# Designing a minibinder against a hemerythrin domain

A methionine lies on the face of one of the target's helices, offering a flexible, nonpolar side chain to whatever approaches. A phenylalanine sits one turn before it and a glutamine one turn after, so this short stretch presents both greasy and polar chemistry. The target is a hemerythrin domain-containing protein from Clostridia, possibly just one domain of it, and the binder is a helical minibinder of 73 residues.

Target sequence: MTIALLQKQHEQIHEIIQELLHVPQEKLEEKAFDISMKIGQLAGVLLFHLQSEDKFLYPNLMEHENSHIRSTAVAFTEEMGNLGEKFSAFKAKYMQPKNIKANPEKFRQDLGEIVAELKNRIEREEMELYPLLGK

Starting binder sequence: SDDEELSPSARRLIRRAKSILRRAIEGEMSAEELKKEIDKFKEQAENFHNPKVLRIVKTFYQTFYGVLASLEQ

Modelled complex:
Amino acid sequence: MTIALLQKQHEQIHEIIQELLHVPQEKLEEKAFDISMKIGQLAGVLLFHLQSEDKFLYPNLMEHENSHIRSTAVAFTEEMGNLGEKFSAFKAKYMQPKNIKANPEKFRQDLGEIVAELKNRIEREEMELYPLLGK
Amino acid sequence: SDDEELSPSARRLIRRAKSILRRAIEGEMSAEELKKEIDKFKEQAENFHNPKVLRIVKTFYQTFYGVLASLEQ
């Protein structure tokens, strides 16, 4: 039940990411406002996802009898803090369409970097973190 | 979805949400003003039961709260 919710949120994050990546380079200025809105949606889904993990996943793992499981959960929360800071900087800049229009090439580079980190985090959650809940 | 025409009231709801988001993203709205507009949108959205409209409404909630979190920083 809890894993299914988290996985659905991951699917939506991937969908939003794909929509962002598929905007052609030559359309970035024209679609800057729509892109900023999509980044806002991504930020909202990520916010709800982190809240879901804080409520339904981490309390269980942080108090687990197995110390390896507890330390793994701690490591994931610390890593998430760093990613959260990077994403906050990204959204603060690009929720302003003017910053996309001013330098579309820089936007695409920054998008690629944050997307790579988000995808890596999602994969590790599914392969390394979520399976611990079933133990 | 796209092949079914939305009712006039549903189209007004969507236009309202887009207008709110434009003003918030362009710096024309404070966090407190956005909270008030979100509340009004929720009240209006409660009148809709069409699953397609409800999915669209969910997308707007995600976007509203993502934008709101940025304004509150």

All the structures and effects described here are predicted by a model, and none has been checked by experiment. Each step alters the best design so far, called the reference, and is compared with it.

At the outset, the binder's first helix uses L21, R22 and I25 to cover the target's F33, S36, M37 and P97. Its third helix brings Q62, T63 and Y65 against the target's Q12, Q41, V45 and F48.

## The third helix at the target's glutamines

Step 1 makes the change Q62R, which scores far below the reference. The binder's Q62 hydrogen-bonds to the target's Q12 and Q41 while resting against V45 and F48. With arginine, the model finds no reliable placement for the binder. Glutamine can both donate and accept hydrogen bonds, whereas arginine's longer, charged side chain only donates, so it probably fits these partners poorly.

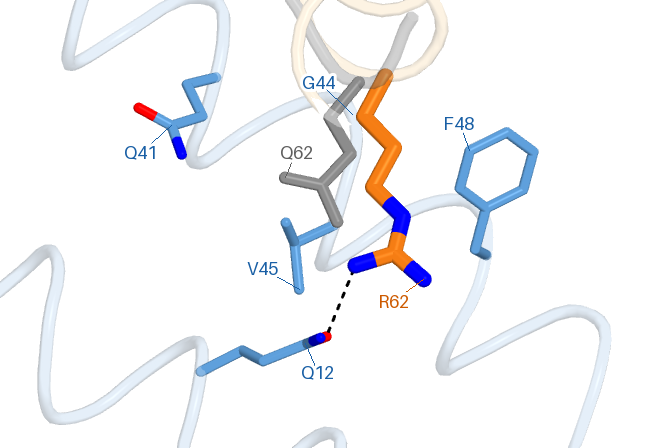
Q62R beside the target's Q12, Q41, V45 and F48, with the old side chain in gray, the new one in orange and target residues in blue. Here and below, any dashes link polar atoms that lie close in one sampled model; the discussion ignores those that don't recur across predictions.

In step 2, T63N also falls far below the reference. The binder's threonine lies against the target's Q41, and with asparagine the binding arrangement becomes uncertain. The two are similar in size, but asparagine lacks the methyl group and reaches out with a polar amide, which may not suit a close packing contact.

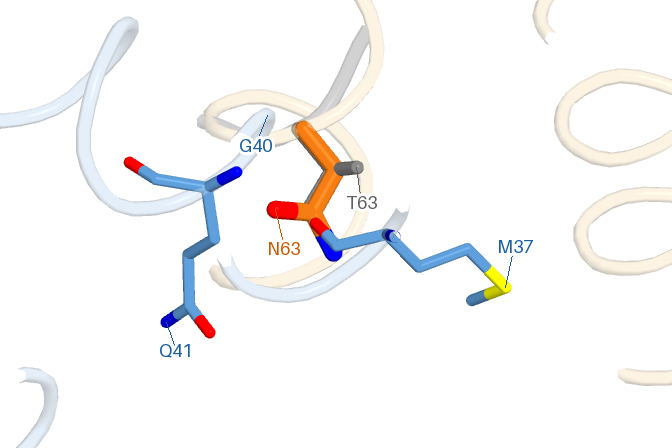
T63N near the target's M37, G40 and Q41, with the variant laid onto the earlier design's pose.

## Around the target's methionines

Step 3 combines L21I with S70T, and the pair scores above the reference. The binder's I21 meets the target's M37, as leucine did. At binder position 70, serine only grazes the target's K91 and M95, while threonine settles against M95, plausibly through its added methyl. The binder's Q73 also gains a hydrogen bond to the target's K91, although its I25 loses touch with F33. Neither change is tested alone, so the credit cannot be divided, and both are carried forward.

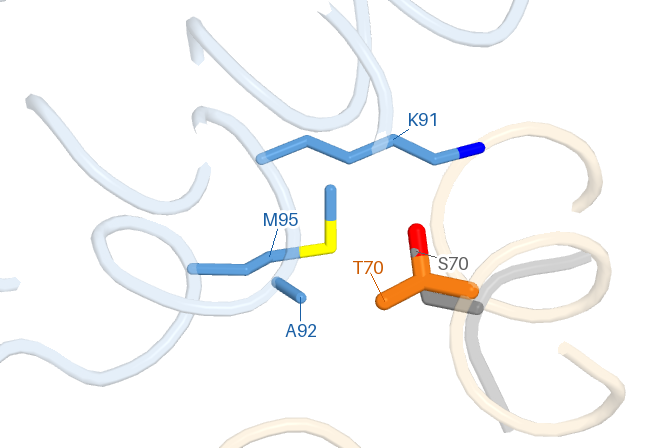
S70T beside the target's K91, A92 and M95.

Step 4 introduces I25F and scores above the reference. By now the binder's I25 reaches only the target's S36 and P97. Phenylalanine keeps these and adds F33, M37 and M95, suggesting that a broad nonpolar ring fills this mostly hydrophobic patch more completely. Elsewhere, the binder's K18, I21 and Q62 gain packing against the target's M37, F33 and Q41, respectively, while its V67 comes away from M95. F25 joins the reference.

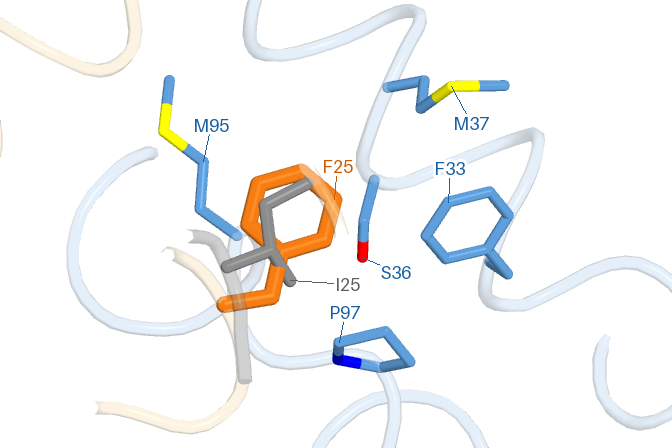
I25F among the target's F33, S36, M37, M95 and P97.

## The second helix and its loop

Step 5 pairs E43A with N50D and scores about level with the reference. Position 43 is in the binder's second helix and position 50 is in a loop. Neither makes lasting contact with the target before or after, which probably explains why moving a negative charge matters so little. The changes are not kept.

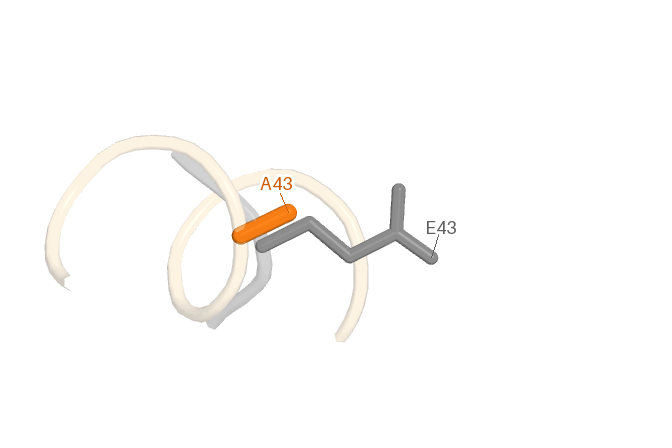
E43A on the binder, with no target residue close enough to be drawn.

## Where the helices pass closest

With G66V, step 6 lands far below the reference. G66, in the binder's third helix, makes only glancing contact with the target's G40, A43, G44 and M95, and the valine variant cannot be placed with confidence. Small residues facing one another let helices approach closely, so a branched side chain here probably props them apart.

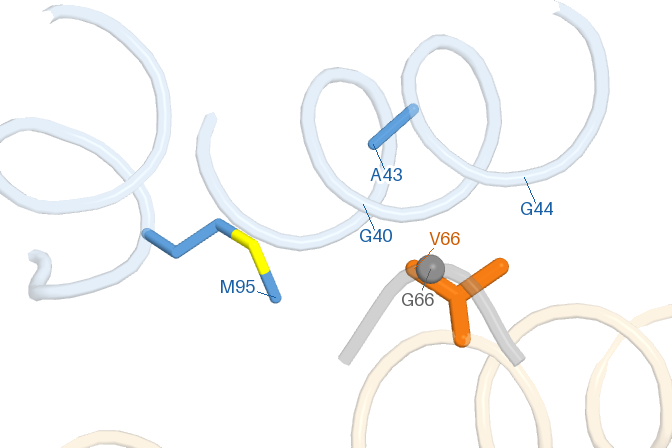
G66V facing the target's G40, A43, G44 and M95.

Step 7 tries G66T, and it too scores far below the reference. Threonine is about the size of valine but carries a hydroxyl, and again the light contacts of glycine give way to an uncertain complex. Since polar and nonpolar replacements fare alike, lack of room is the likely cause.

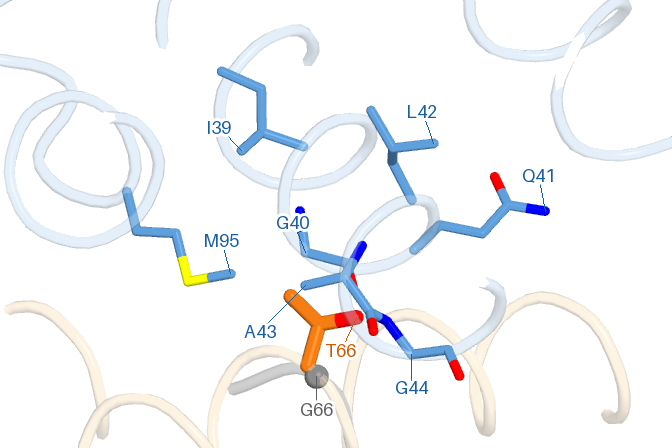
G66T near the target's G40, A43, G44 and M95, with the variant laid onto the earlier design's pose.

## The hydrophobic patch and the binder's tail

The change in step 8 is F25Y, which scores far below the reference. Tyrosine touches the same target residues as phenylalanine and even adds a hydrogen bond to the backbone of S36. At the binder's tail, however, Q73 loses its bond to the target's K91. The local contacts do not explain so large a drop. Perhaps the hydroxyl is costly to bury or nudges the binder out of position, but either way an added hydrogen bond does not guarantee a better design.

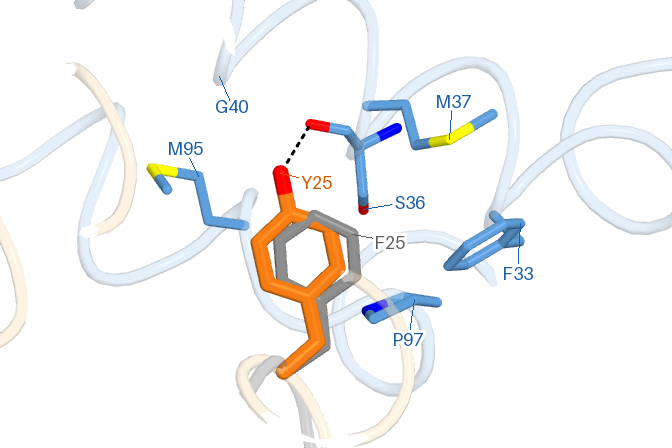
F25Y among the target's F33, S36, M37, G40, M95 and P97.

Step 9 puts K18F together with F25Y, and the result is far below the reference. The binder's K18 lies along the target's M37, presumably using the nonpolar stem of its side chain, while F25 covers the patch. With both replaced, no dependable arrangement emerges. F25Y is already damaging alone, so we learn only that K18F does not rescue it.

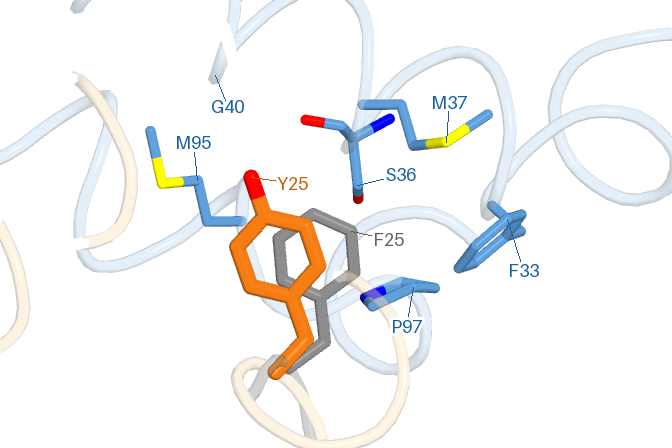
F25Y near the target's F33, S36, M37, M95 and P97, with the variant laid onto the earlier design's pose.

In step 10, T59S and Q73I together score below the reference. In the binder's third helix, T59 rests against the target's Q41, and serine trades that packing for a hydrogen bond. The binder's Q73 bonds to the target's K91 and to the backbone of S88, whereas isoleucine, which has no polar group on its side chain, makes no lasting contact. Losing this attachment is a plausible cause, though T59S may contribute.

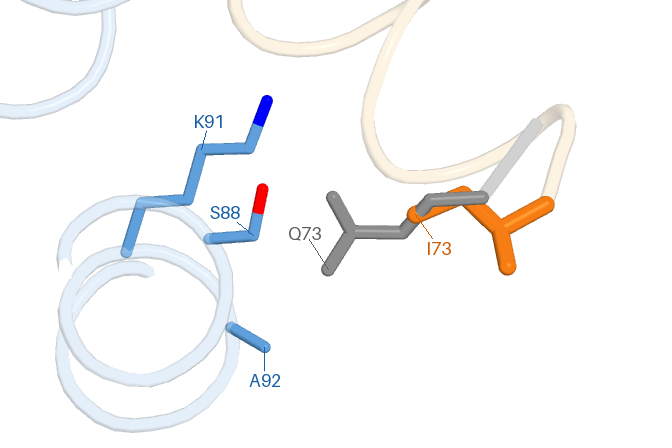
Q73I beside the target's S88, K91 and A92.

Step 11, T70I, comes in far below the reference. The binder's threonine sits against the target's A92 and M95. Isoleucine meets K91 and M95 instead, and the binder's V67 returns to M95. Meanwhile the binder's Q73 loses its hydrogen bond to the target's K91, and its Q62 loses the bond to Q12. A larger, wholly nonpolar group here may shift the third helix enough to disturb polar contacts on either side.

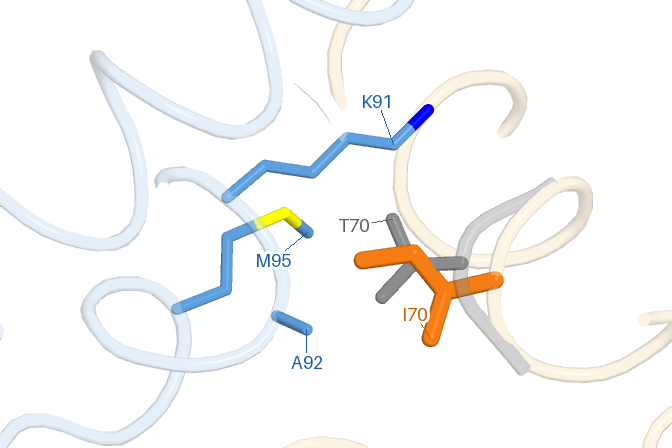
T70I beside the target's K91, A92 and M95.

## The target helix from F33 to F48

Step 12 joins F25P to T63S and scores far below the reference. In the reference, the binder's F25 fills the hydrophobic patch and its T63 fits against the target's M37, G40 and Q41. The variant has no trustworthy placement. Proline removes the ring and tends to disrupt helices, while serine gives up a methyl group, so either change could be responsible.

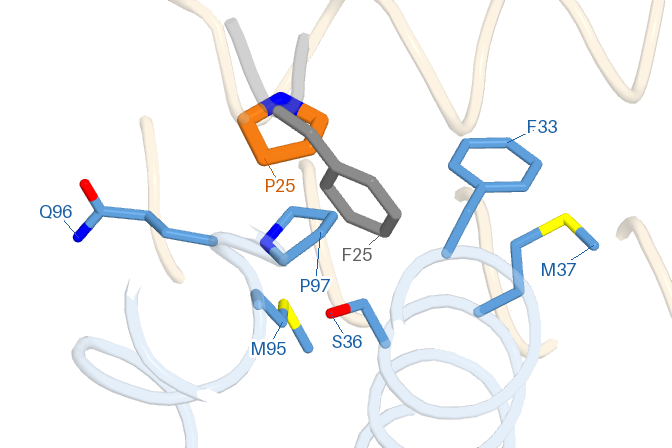
F25P near the target's F33, S36, M37, M95 and P97, with the variant laid onto the earlier design's pose.

Step 13 returns to T63N, which scores far below the present reference as well. Threonine's contacts with the target's M37, G40 and Q41 again give way to an uncertain complex. The same result in two backgrounds strengthens the inference that this spot needs threonine's compact, partly nonpolar shape.

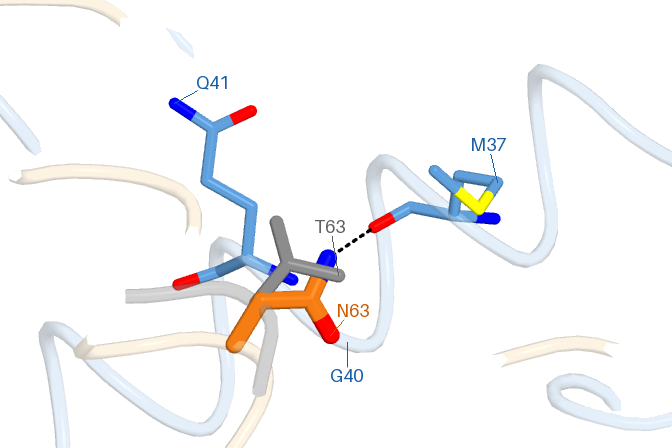
T63N facing the target's M37, G40 and Q41.

F25K, in step 14, drops the design far below the reference. The ring that spans the target's F33, M37, M95 and P97 becomes a flexible, charged chain, and the model cannot settle on how the proteins meet. A charge is probably expensive to bury among these nonpolar neighbors. Across the residues tried at binder position 25, the patch appears to prefer one that is both large and free of polar groups.

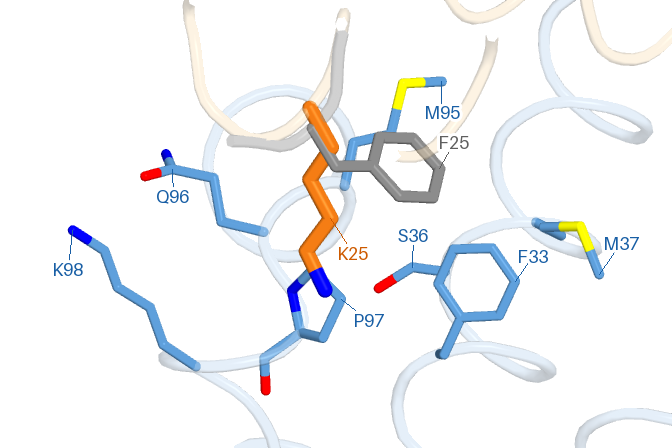
F25K near the target's F33, S36, M37, M95 and P97, with the variant laid onto the earlier design's pose.

Step 15 tests R22I, and the variant scores far below the reference. Both residues lean on the target's F33 from the binder's first helix, and the contact that disappears is between the binder's K18 and the target's M37. That seems too little to explain the size of the fall. Arginine may suit an aromatic neighbor through its long stem and flat, charged tip, and it also favors a helix more than isoleucine does.

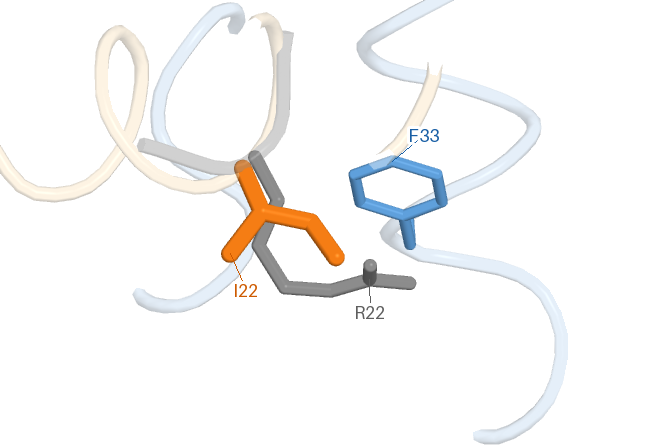
R22I beside the target's F33.

Step 16 brings in R22Y and Q62I, which together score far below the reference. The binder's Y22 still meets the target's F33. Its I62 lies against the target's Q41, G44, V45 and F48 but cannot make glutamine's hydrogen bonds to Q12 and Q41, and its T63 slips off M37. The broader packing may not make up for leaving the target's amides without their partner, although R22Y could share the blame.

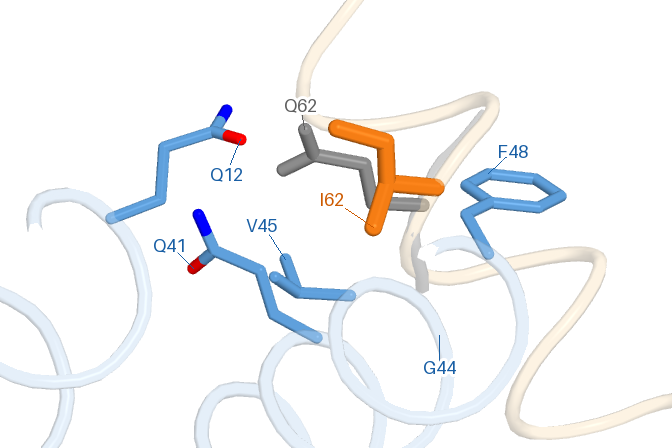
Q62I among the target's Q12, Q41, G44, V45 and F48.

## Along the third helix

In step 17, T59I with T70N scores above the reference. The binder's I59 rests on the target's Q41 as threonine did, now with a larger nonpolar surface. Its N70 keeps the contact with the target's M95, adds packing against K91, and hydrogen-bonds to K91 and the backbone of A92. An amide seems well matched to this polar edge of the patch, where isoleucine could offer only packing. The two contributions cannot be separated, and both changes are kept.

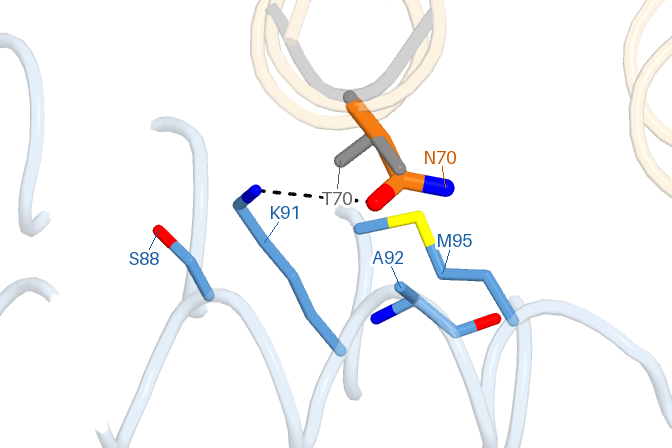
T70N among the target's S88, K91, A92 and M95.

## What this target wants

The design from step 17 is the best overall and scores far above the start, with a confidently predicted interface. It differs from the starting binder by L21I, I25F, T59I and S70N.

Final binder sequence: SDDEELSPSARRLIRRAKSIIRRAFEGEMSAEELKKEIDKFKEQAENFHNPKVLRIVKIFYQTFYGVLANLEQ

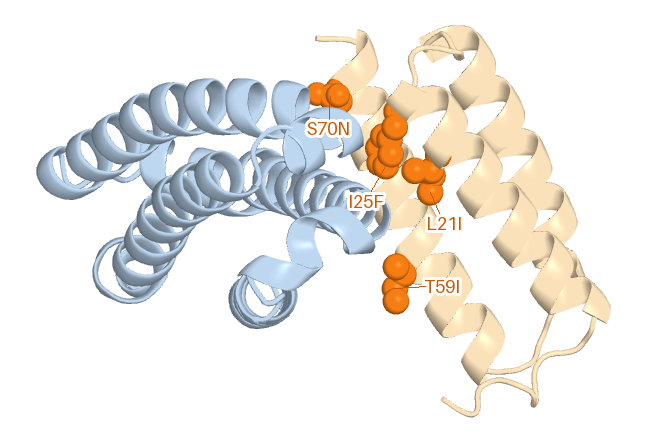
The whole final complex, with the target in pale blue, the binder in pale orange and the side chains that differ from the start as orange spheres.

The predictions favor a first helix that covers the target's hydrophobic patch. Phenylalanine at binder position 25 spans the target's F33, S36, M37, M95 and P97, and it is the only improvement shown by a single change. The binder's K18, I21 and R22 complete the cover over F33 and M37, with arginine preferred to isoleucine at position 22.

On the binder's third helix, the predictions favor a close fit with well-placed amides. Glycine at 66 leaves room for the target helix, threonine at 63 fits against it, and I59 and Y65 rest on the target's Q41 and F48. Glutamine at binder position 62 pairs with the target's Q12 and Q41, while the binder's N70 and Q73 bond to the target's S88, K91 and A92. The support for I21, I59 and N70 comes only from paired changes.

The predictions argue against a hydroxyl or a charge at binder position 25, a branched side chain at 66, asparagine at 63, arginine at 62 and isoleucine at 70. With less certainty, they also discourage trading the glutamines at 62 and 73 for nonpolar residues. Overall, they favor nonpolar bulk over the patch, open space opposite the target's glycines, and hydrogen-bonding side chains toward both ends of the site.